# Side-chain swaps in a minibinder against a Pedobacter DUF3606 protein

The target was a DUF3606 domain-containing protein from Pedobacter.

Target sequence: MLRHTYYDPNETNMPENKLIDLQEYYEVEYWSKKFGVTPELLKRAVKESDSAVADEVEKYIRTKYA

Starting binder: SNMTKEEIKQALDKIAEKVKAKLAAGEITELDARNADKFKRVMIRYTEKGKLKAVIILLRAQIKLLEGHPAMKDVVKDLKELLAALEA

Predicted structure:
Amino acid sequence: MLRHTYYDPNETNMPENKLIDLQEYYEVEYWSKKFGVTPELLKRAVKESDSAVADEVEKYIRTKYA
Amino acid sequence: SNMTKEEIKQALDKIAEKVKAKLAAGEITELDARNADKFKRVMIRYTEKGKLKAVIILLRAQIKLLEGHPAMKDVVKDLKELLAALEA
């Protein structure tokens, strides 16, 4: 409930700071769709790369799992 | 680096207080403040897990993101000081 009161639909649906927060399900859905991978693969890539930086996670995915 | 988890969190809290003050003064947007809050939450999470490589990577990315923001120069300076302390 409190988390939903902080959301601005125009801001939260388009995470612009390029950080992946896996505790927010909408970000899991957004980034997995954007990268063309499953949520499981997204979560694994974040863990294995030790990075929440979207560009770095995408590069990791493309290098290791492409 | 000899920084403890508590020292890292304290540095992040001080930076967060500066960002809150800037929002209250109208110097940054609400989006700027939300992005800074997300950065802090992710940093605390990796710090608690002891994942210092992840903390350093995030810190470098945040510095690069904010370096062109005129209202964040003191925040960038503080982030660079934290990065230097972690890499020492």

All structures and binding outcomes here were computed, and none was measured.

## Design 1: K38D, I57Q, L58R

On binder helix 2, Lys38 formed a salt bridge with target Glu27, hydrogen-bonded to the target's Leu19 backbone and lay against Leu19 and Asp21. On binder helix 3, Ile57 grazed the target around Asp50, and Leu58 rested on target Leu19. The variant was predicted to be a weaker binder, with no reliable placement. Aspartate near two target acids was a likely liability, though the other swaps may have contributed.

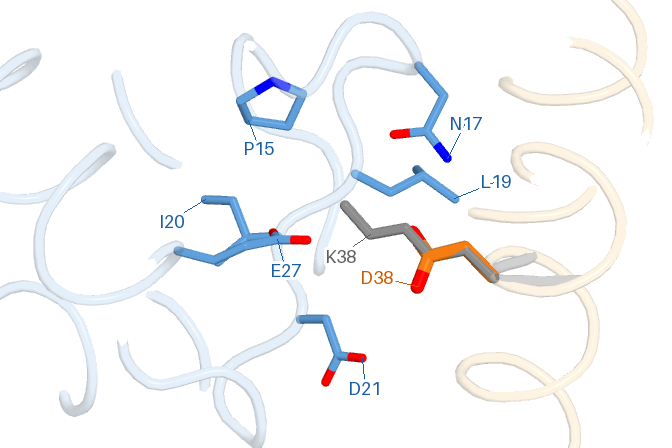
K38D overlaid on the earlier pose near target Leu19, Asp21 and Glu27, with the old side chain gray, the new one orange and target residues blue. Only one of the repeated predictions is pictured each time, with dashes for its possible hydrogen bonds; the discussion ignores those that don't recur across predictions.

## Design 2: N35Q, I57K, L58V

Binder Asn35, on helix 2, touched target Asn17, while Ile57 skimmed the target's Asp50 loop and Leu58 met its Leu19. Versus the reference, still the starting binder, modelled binding improved. The pose shifted: Gln35 brushed target Leu19, Val58 kept that packing, and Lys57 lightly touched the loop. Lysine may have suited the nearby target Asp50 and Glu56, but no swap was isolated. This became the reference.

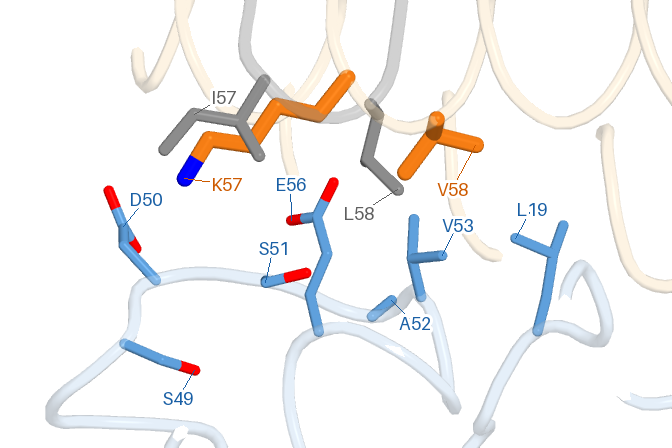
I57K and L58V beside target Leu19, Asp50 and Glu56.

## Design 3: K38R

Binder Lys38 still held target Glu27 and the Leu19 backbone, lying along Leu19 to Asp21. With arginine in place, predicted binding was far worse, and no dependable pose emerged. Since the charge was conserved, the site probably needed lysine's compact ammonium tip rather than a broad guanidinium group.

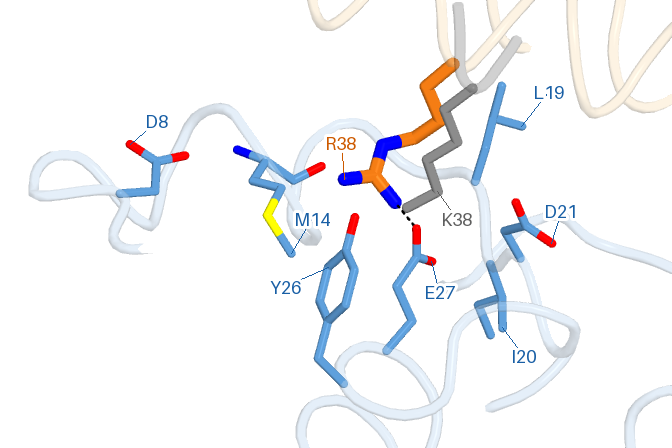
K38R among target Leu19, Asp21 and Glu27.

## Design 4: R41E, Y46F, K51R

On binder helix 2, Arg41 paired with target Asp21 and Tyr46 leaned on target Ala52. Lys51, in the following loop, paired with target Asp50. The variant behaved as a badly compromised binder in the prediction, its position unresolved. Reversing the charge opposite Asp21 was one suspect, and losing the tyrosine hydroxyl another.

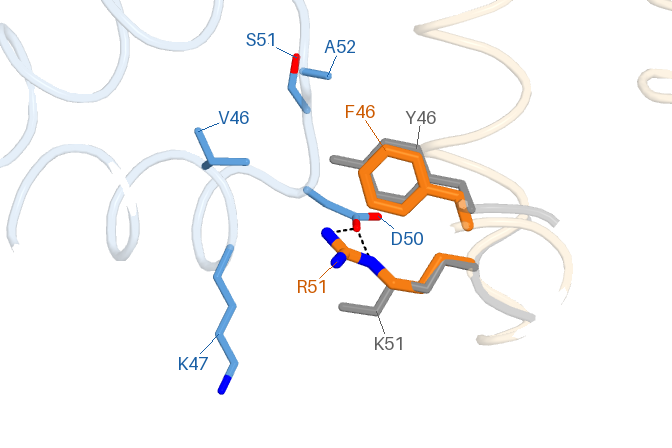
K51R and Y46F near target Asp50 and Ala52.

## Design 5: R41P

This swap replaced only binder Arg41, a partner of target Asp21. Against the reference, computed binding fell sharply and the docking was uncertain. Proline cannot form that salt bridge and tends to disrupt helices, so either effect could have been responsible.

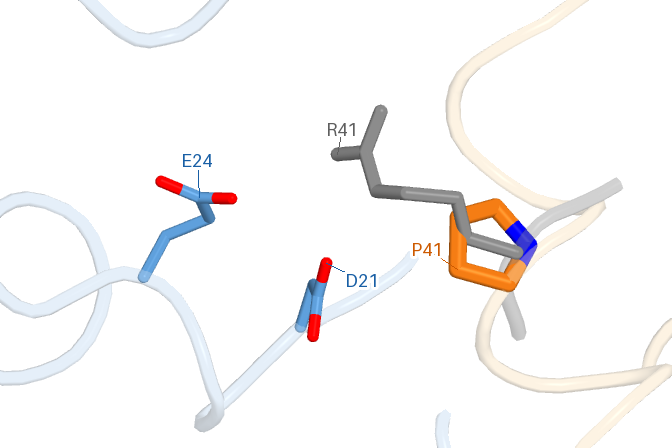
R41P overlaid on the earlier pose by target Asp21 and Glu24.

## Design 6: K38E, K57R, Q62V

Binder Lys38 bridged to target Glu27, while on helix 3 Lys57 grazed the target's Asp50 loop and Gln62 its Leu19. With these swaps, the binder was expected to bind far worse and found no convincing position. Glutamate at 38 plausibly turned attraction into repulsion.

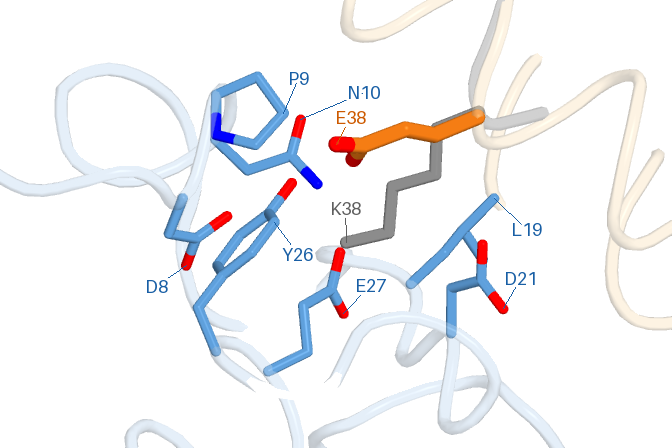
K38E overlaid on the earlier pose near target Asp21 and Glu27.

## Design 7: L31Y, K51Y, L65I

Binder Leu31, on helix 2, just reached target Asn13, Lys51 paired with target Asp50, and Leu65, on helix 3, had no consistent partner. The variant was modelled as a much poorer binder, without a trustworthy pose. The lost charge at 51 or added bulk at 31 may have hurt.

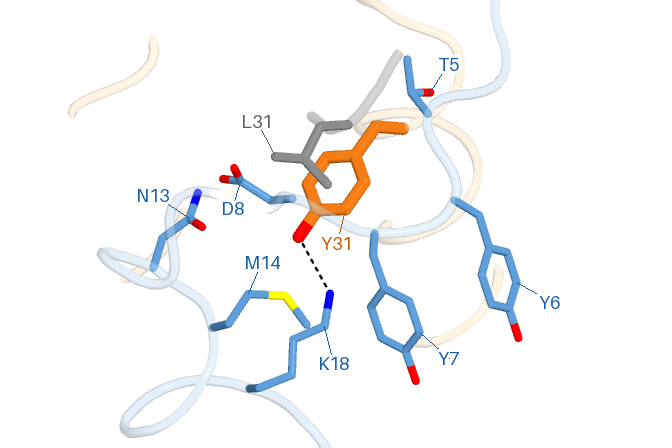
L31Y near target Tyr6, Tyr7 and Asn13.

## Design 8: R34V, F39L, L65M

Binder Phe39, on helix 2, sat against target Leu19, whereas binder Arg34 and Leu65 made no lasting contact. Compared with the reference, predicted binding was far weaker and placement unclear. Losing the aromatic face over Leu19 was the simplest explanation, though it was not tested alone.

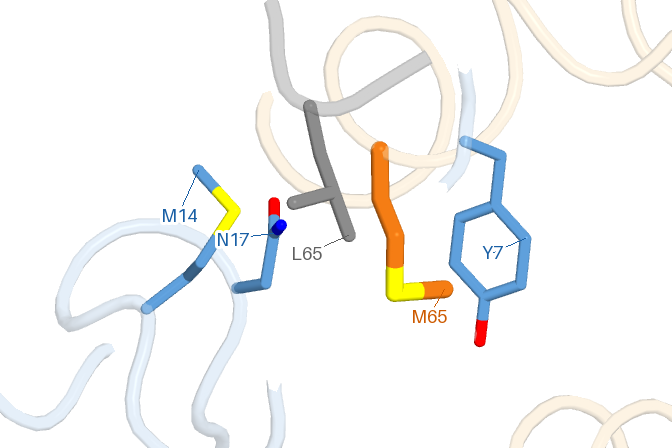
L65M with target Tyr7, Met14 and Asn17.

## Design 9: K38N, K57H, L65F

Binder Lys38 engaged target Leu19 and Glu27, Lys57 skimmed the target's Asp50 loop, and Leu65 lacked a regular contact. With these swaps in place, expected binding dropped steeply, leaving no clear pose. Asparagine, short and neutral, probably could not replace lysine's reach and charge.

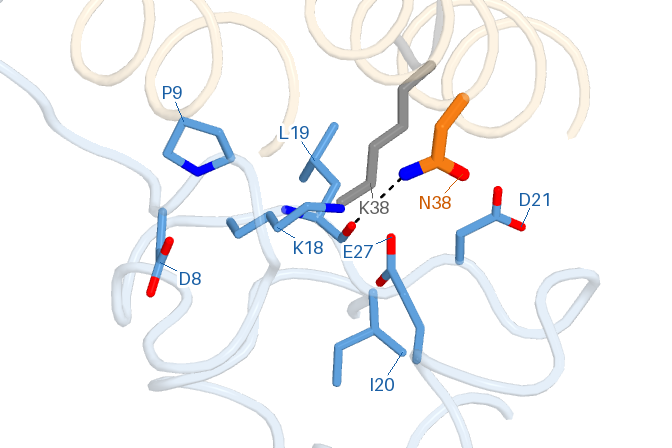
K38N near target Leu19, Asp21 and Glu27.

## Design 10: R34I, K38R, F39I

Binder Arg34 had no stable partner, but Lys38 and Phe39 both met target Leu19, and Lys38 also held target Glu27. The variant came out as a severely weakened binder in the model and could not be placed reliably. K38R had done similar damage alone, so little could be learned about the isoleucines.

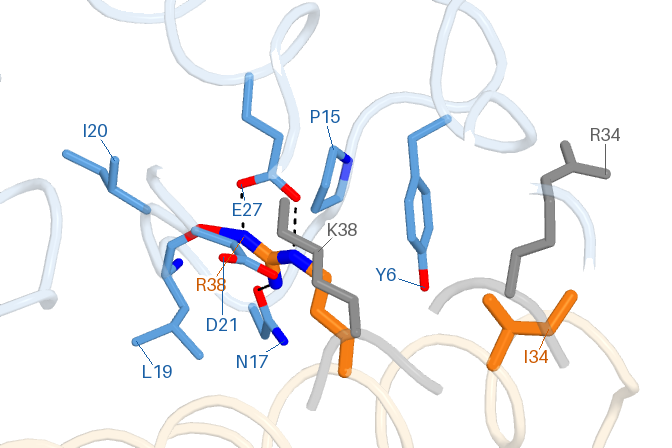
K38R and R34I with target Asn17, Leu19 and Glu27.

## Design 11: F39Y

Binder Phe39 rested its ring on target Leu19. Versus the reference, F39Y was predicted to bind better. Tyrosine kept the contact, the pose shifted, and binder Val42 also settled against Leu19. No target hydrogen bond appeared for the hydroxyl, so the gain may have come from better seating of helix 2. The swap was carried forward.

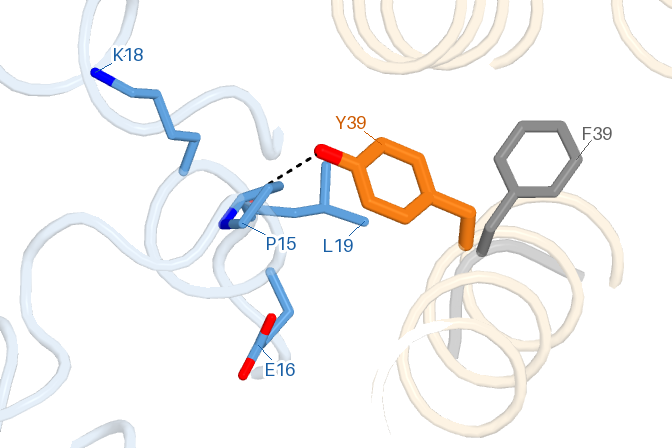
F39Y beside target Pro15, Lys18 and Leu19.

## Design 12: R45P, Y46Q, K57R

Binder Arg45 paired with target Asp21 and touched Gln23, Tyr46 met target Ala52, and Lys57 now hydrogen-bonded to the target backbone at Ser49 and Asp50. With all three replaced, computed binding was far worse and the arrangement uncertain. Proline probably distorted helix 2 besides removing a salt bridge, although the other swaps could also have mattered.

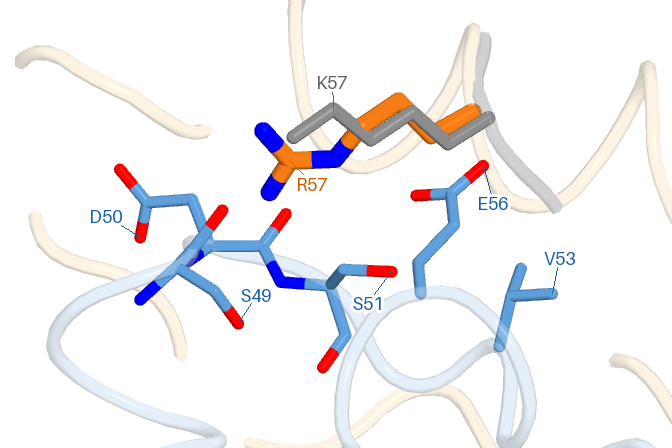
K57R overlaid on the earlier pose near target Ser49, Asp50 and Glu56.

## Design 13: Y46H

Binder Tyr46 lay against target Ala52. Y46H behaved as a much weaker binder in the prediction, with no settled pose. Histidine's smaller, more polar ring apparently could not stand in for tyrosine.

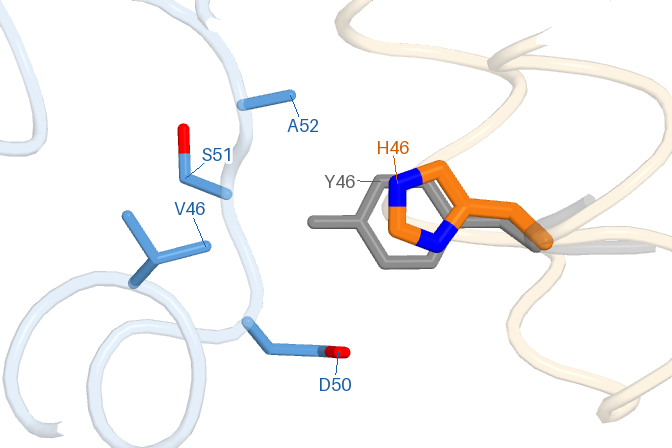
Y46H near target Val46 and Ala52.

## Design 14: R34K, Y39R, K51L

Binder Arg34 had no persistent contact, Tyr39 covered target Leu19, and Lys51 bridged to target Asp50. Relative to the reference, modelled binding was far poorer and no credible docking emerged. Putting charge against a leucine while removing it opposite an aspartate likely mismatched both sites.

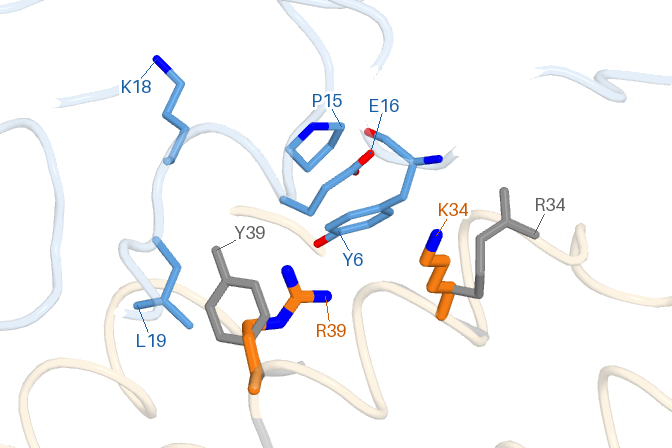
Y39R and R34K overlaid on the earlier pose near target Tyr6, Lys18 and Leu19.

## Design 15: Y46E

Binder Tyr46 again started against target Ala52. With glutamate there, the binder was predicted to bind far worse. The pose moved, and Glu46 sat close to the like charge of target Asp50. Repulsion and loss of the ring probably outweighed a new salt bridge from binder Lys57 to target Glu56.

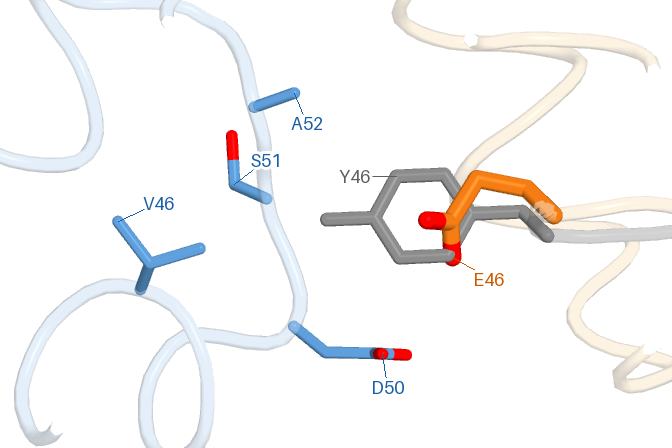
Y46E beside target Asp50 and Ala52.

## Design 16: Q35R, K38E, R41Q

Binder Gln35 brushed target Pro15, while Lys38 and Arg41 paired with target Glu27 and Asp21 respectively. The variant was computed to be a heavily compromised binder with no well-defined position. Reversing one charge and neutralizing the other likely undid the match to this acidic patch.

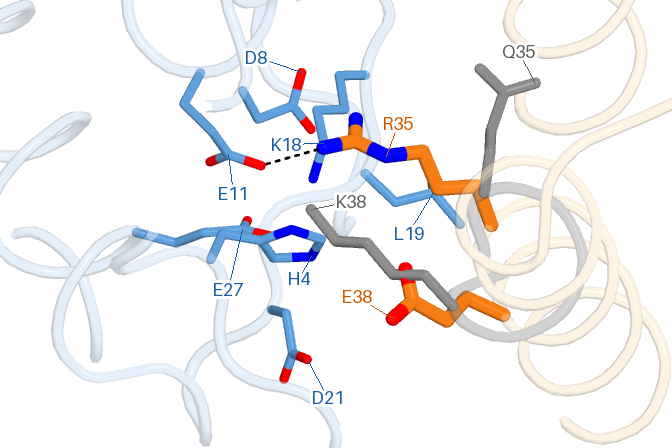
K38E and Q35R with target Leu19, Asp21 and Glu27.

## Design 17: A54F, K57N, V58A

On binder helix 3, Ala54 hardly reached target Asp50, Lys57 bonded to the target's Ser49 and Asp50 backbone, and Val58 touched target Leu19. Versus the reference, predicted binding improved, and all three swaps were kept.

Phe54 spread across target Val46, Asp50 and Ser51. Asn57 retained the Asp50 backbone bond and contact with Ser51, while Ala58 only grazed target Leu19 and Val53. Binder Lys53 came against target Asp50, but binder Lys51 lost its salt bridge and Tyr46 its packing on target Ala52. The new ring's broad surface plausibly repaid those losses.

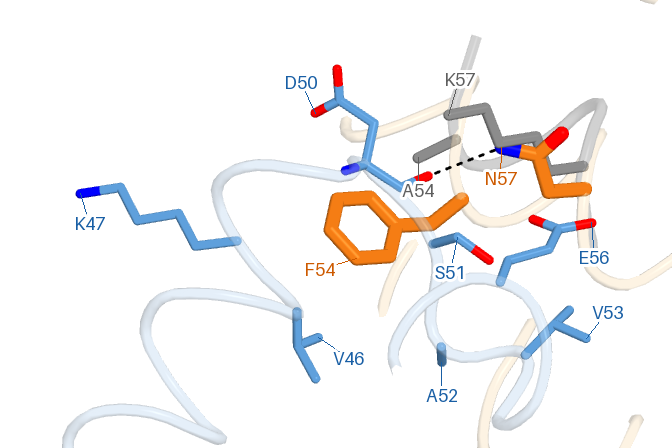
K57N and A54F with target Val46, Asp50 and Ser51.

## Design 18: F54G

Binder Phe54 covered target Val46, Asp50 and Ser51. With glycine in its place, expected binding was far weaker. Gly54 scarcely reached Asp50, and a new hydrogen bond from binder Tyr46 to the target's Ala52 backbone did not compensate. This supported a role for the ring, though glycine may also have loosened helix 3.

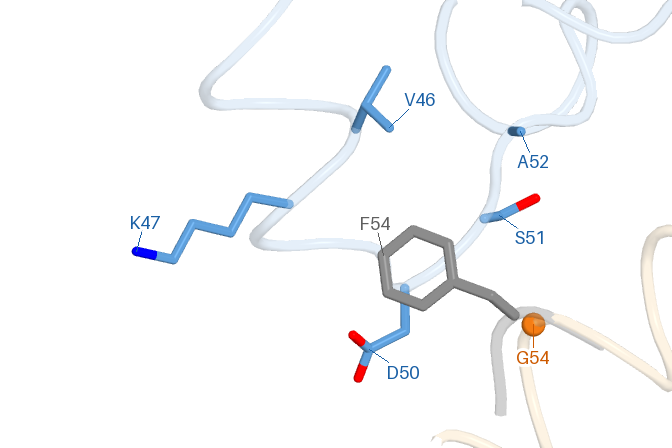
F54G near target Val46, Asp50 and Ser51.

## Design 19: Y46M

Binder Tyr46 now only brushed target Val46 and Ala52. Y46M was modelled as a much poorer binder. Met46 held no consistent contact, the pose shifted, and binder Phe54 picked up target Ala52. Losing such light contacts did not explain so large a drop.

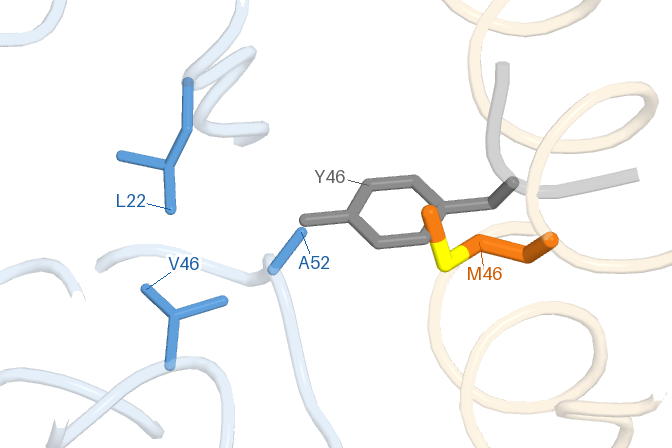
Y46M with target Leu22, Val46 and Ala52.

## The resulting binder and what the target wants

Design 17 ranked best, with predicted binding far better than the start. It carried N35Q, F39Y, A54F, I57N and L58A.

Final binder: SNMTKEEIKQALDKIAEKVKAKLAAGEITELDARQADKYKRVMIRYTEKGKLKFVINALRAQIKLLEGHPAMKDVVKDLKELLAALEA

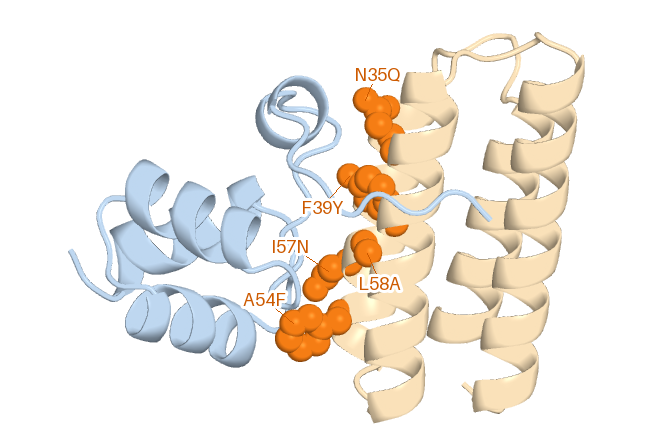
The final complex, with the target pale blue, the binder pale orange and side chains that differ from the start as orange spheres.

The predictions favored a positive face on binder helix 2: lysine specifically at 38, reaching target Glu27 and the Leu19 backbone, and arginines at 41 and 45 for target Asp21. Beside them, binder Tyr39 and Val42 covered target Leu19, with tyrosine preferred to phenylalanine.

On binder helix 3, they favored a large aromatic at 54 against target Val46, Asp50 and Ser51. A backbone hydrogen-bond donor at 57 and a small residue at 58 accompanied it, though neither was tested alone, and binder Ala61 rested on target Val53.

The predictions argued against acids facing the target's acids, proline in helix 2 and glycine at 54. They also favored keeping binder Tyr46, whose replacement was costly even when it hardly touched the target.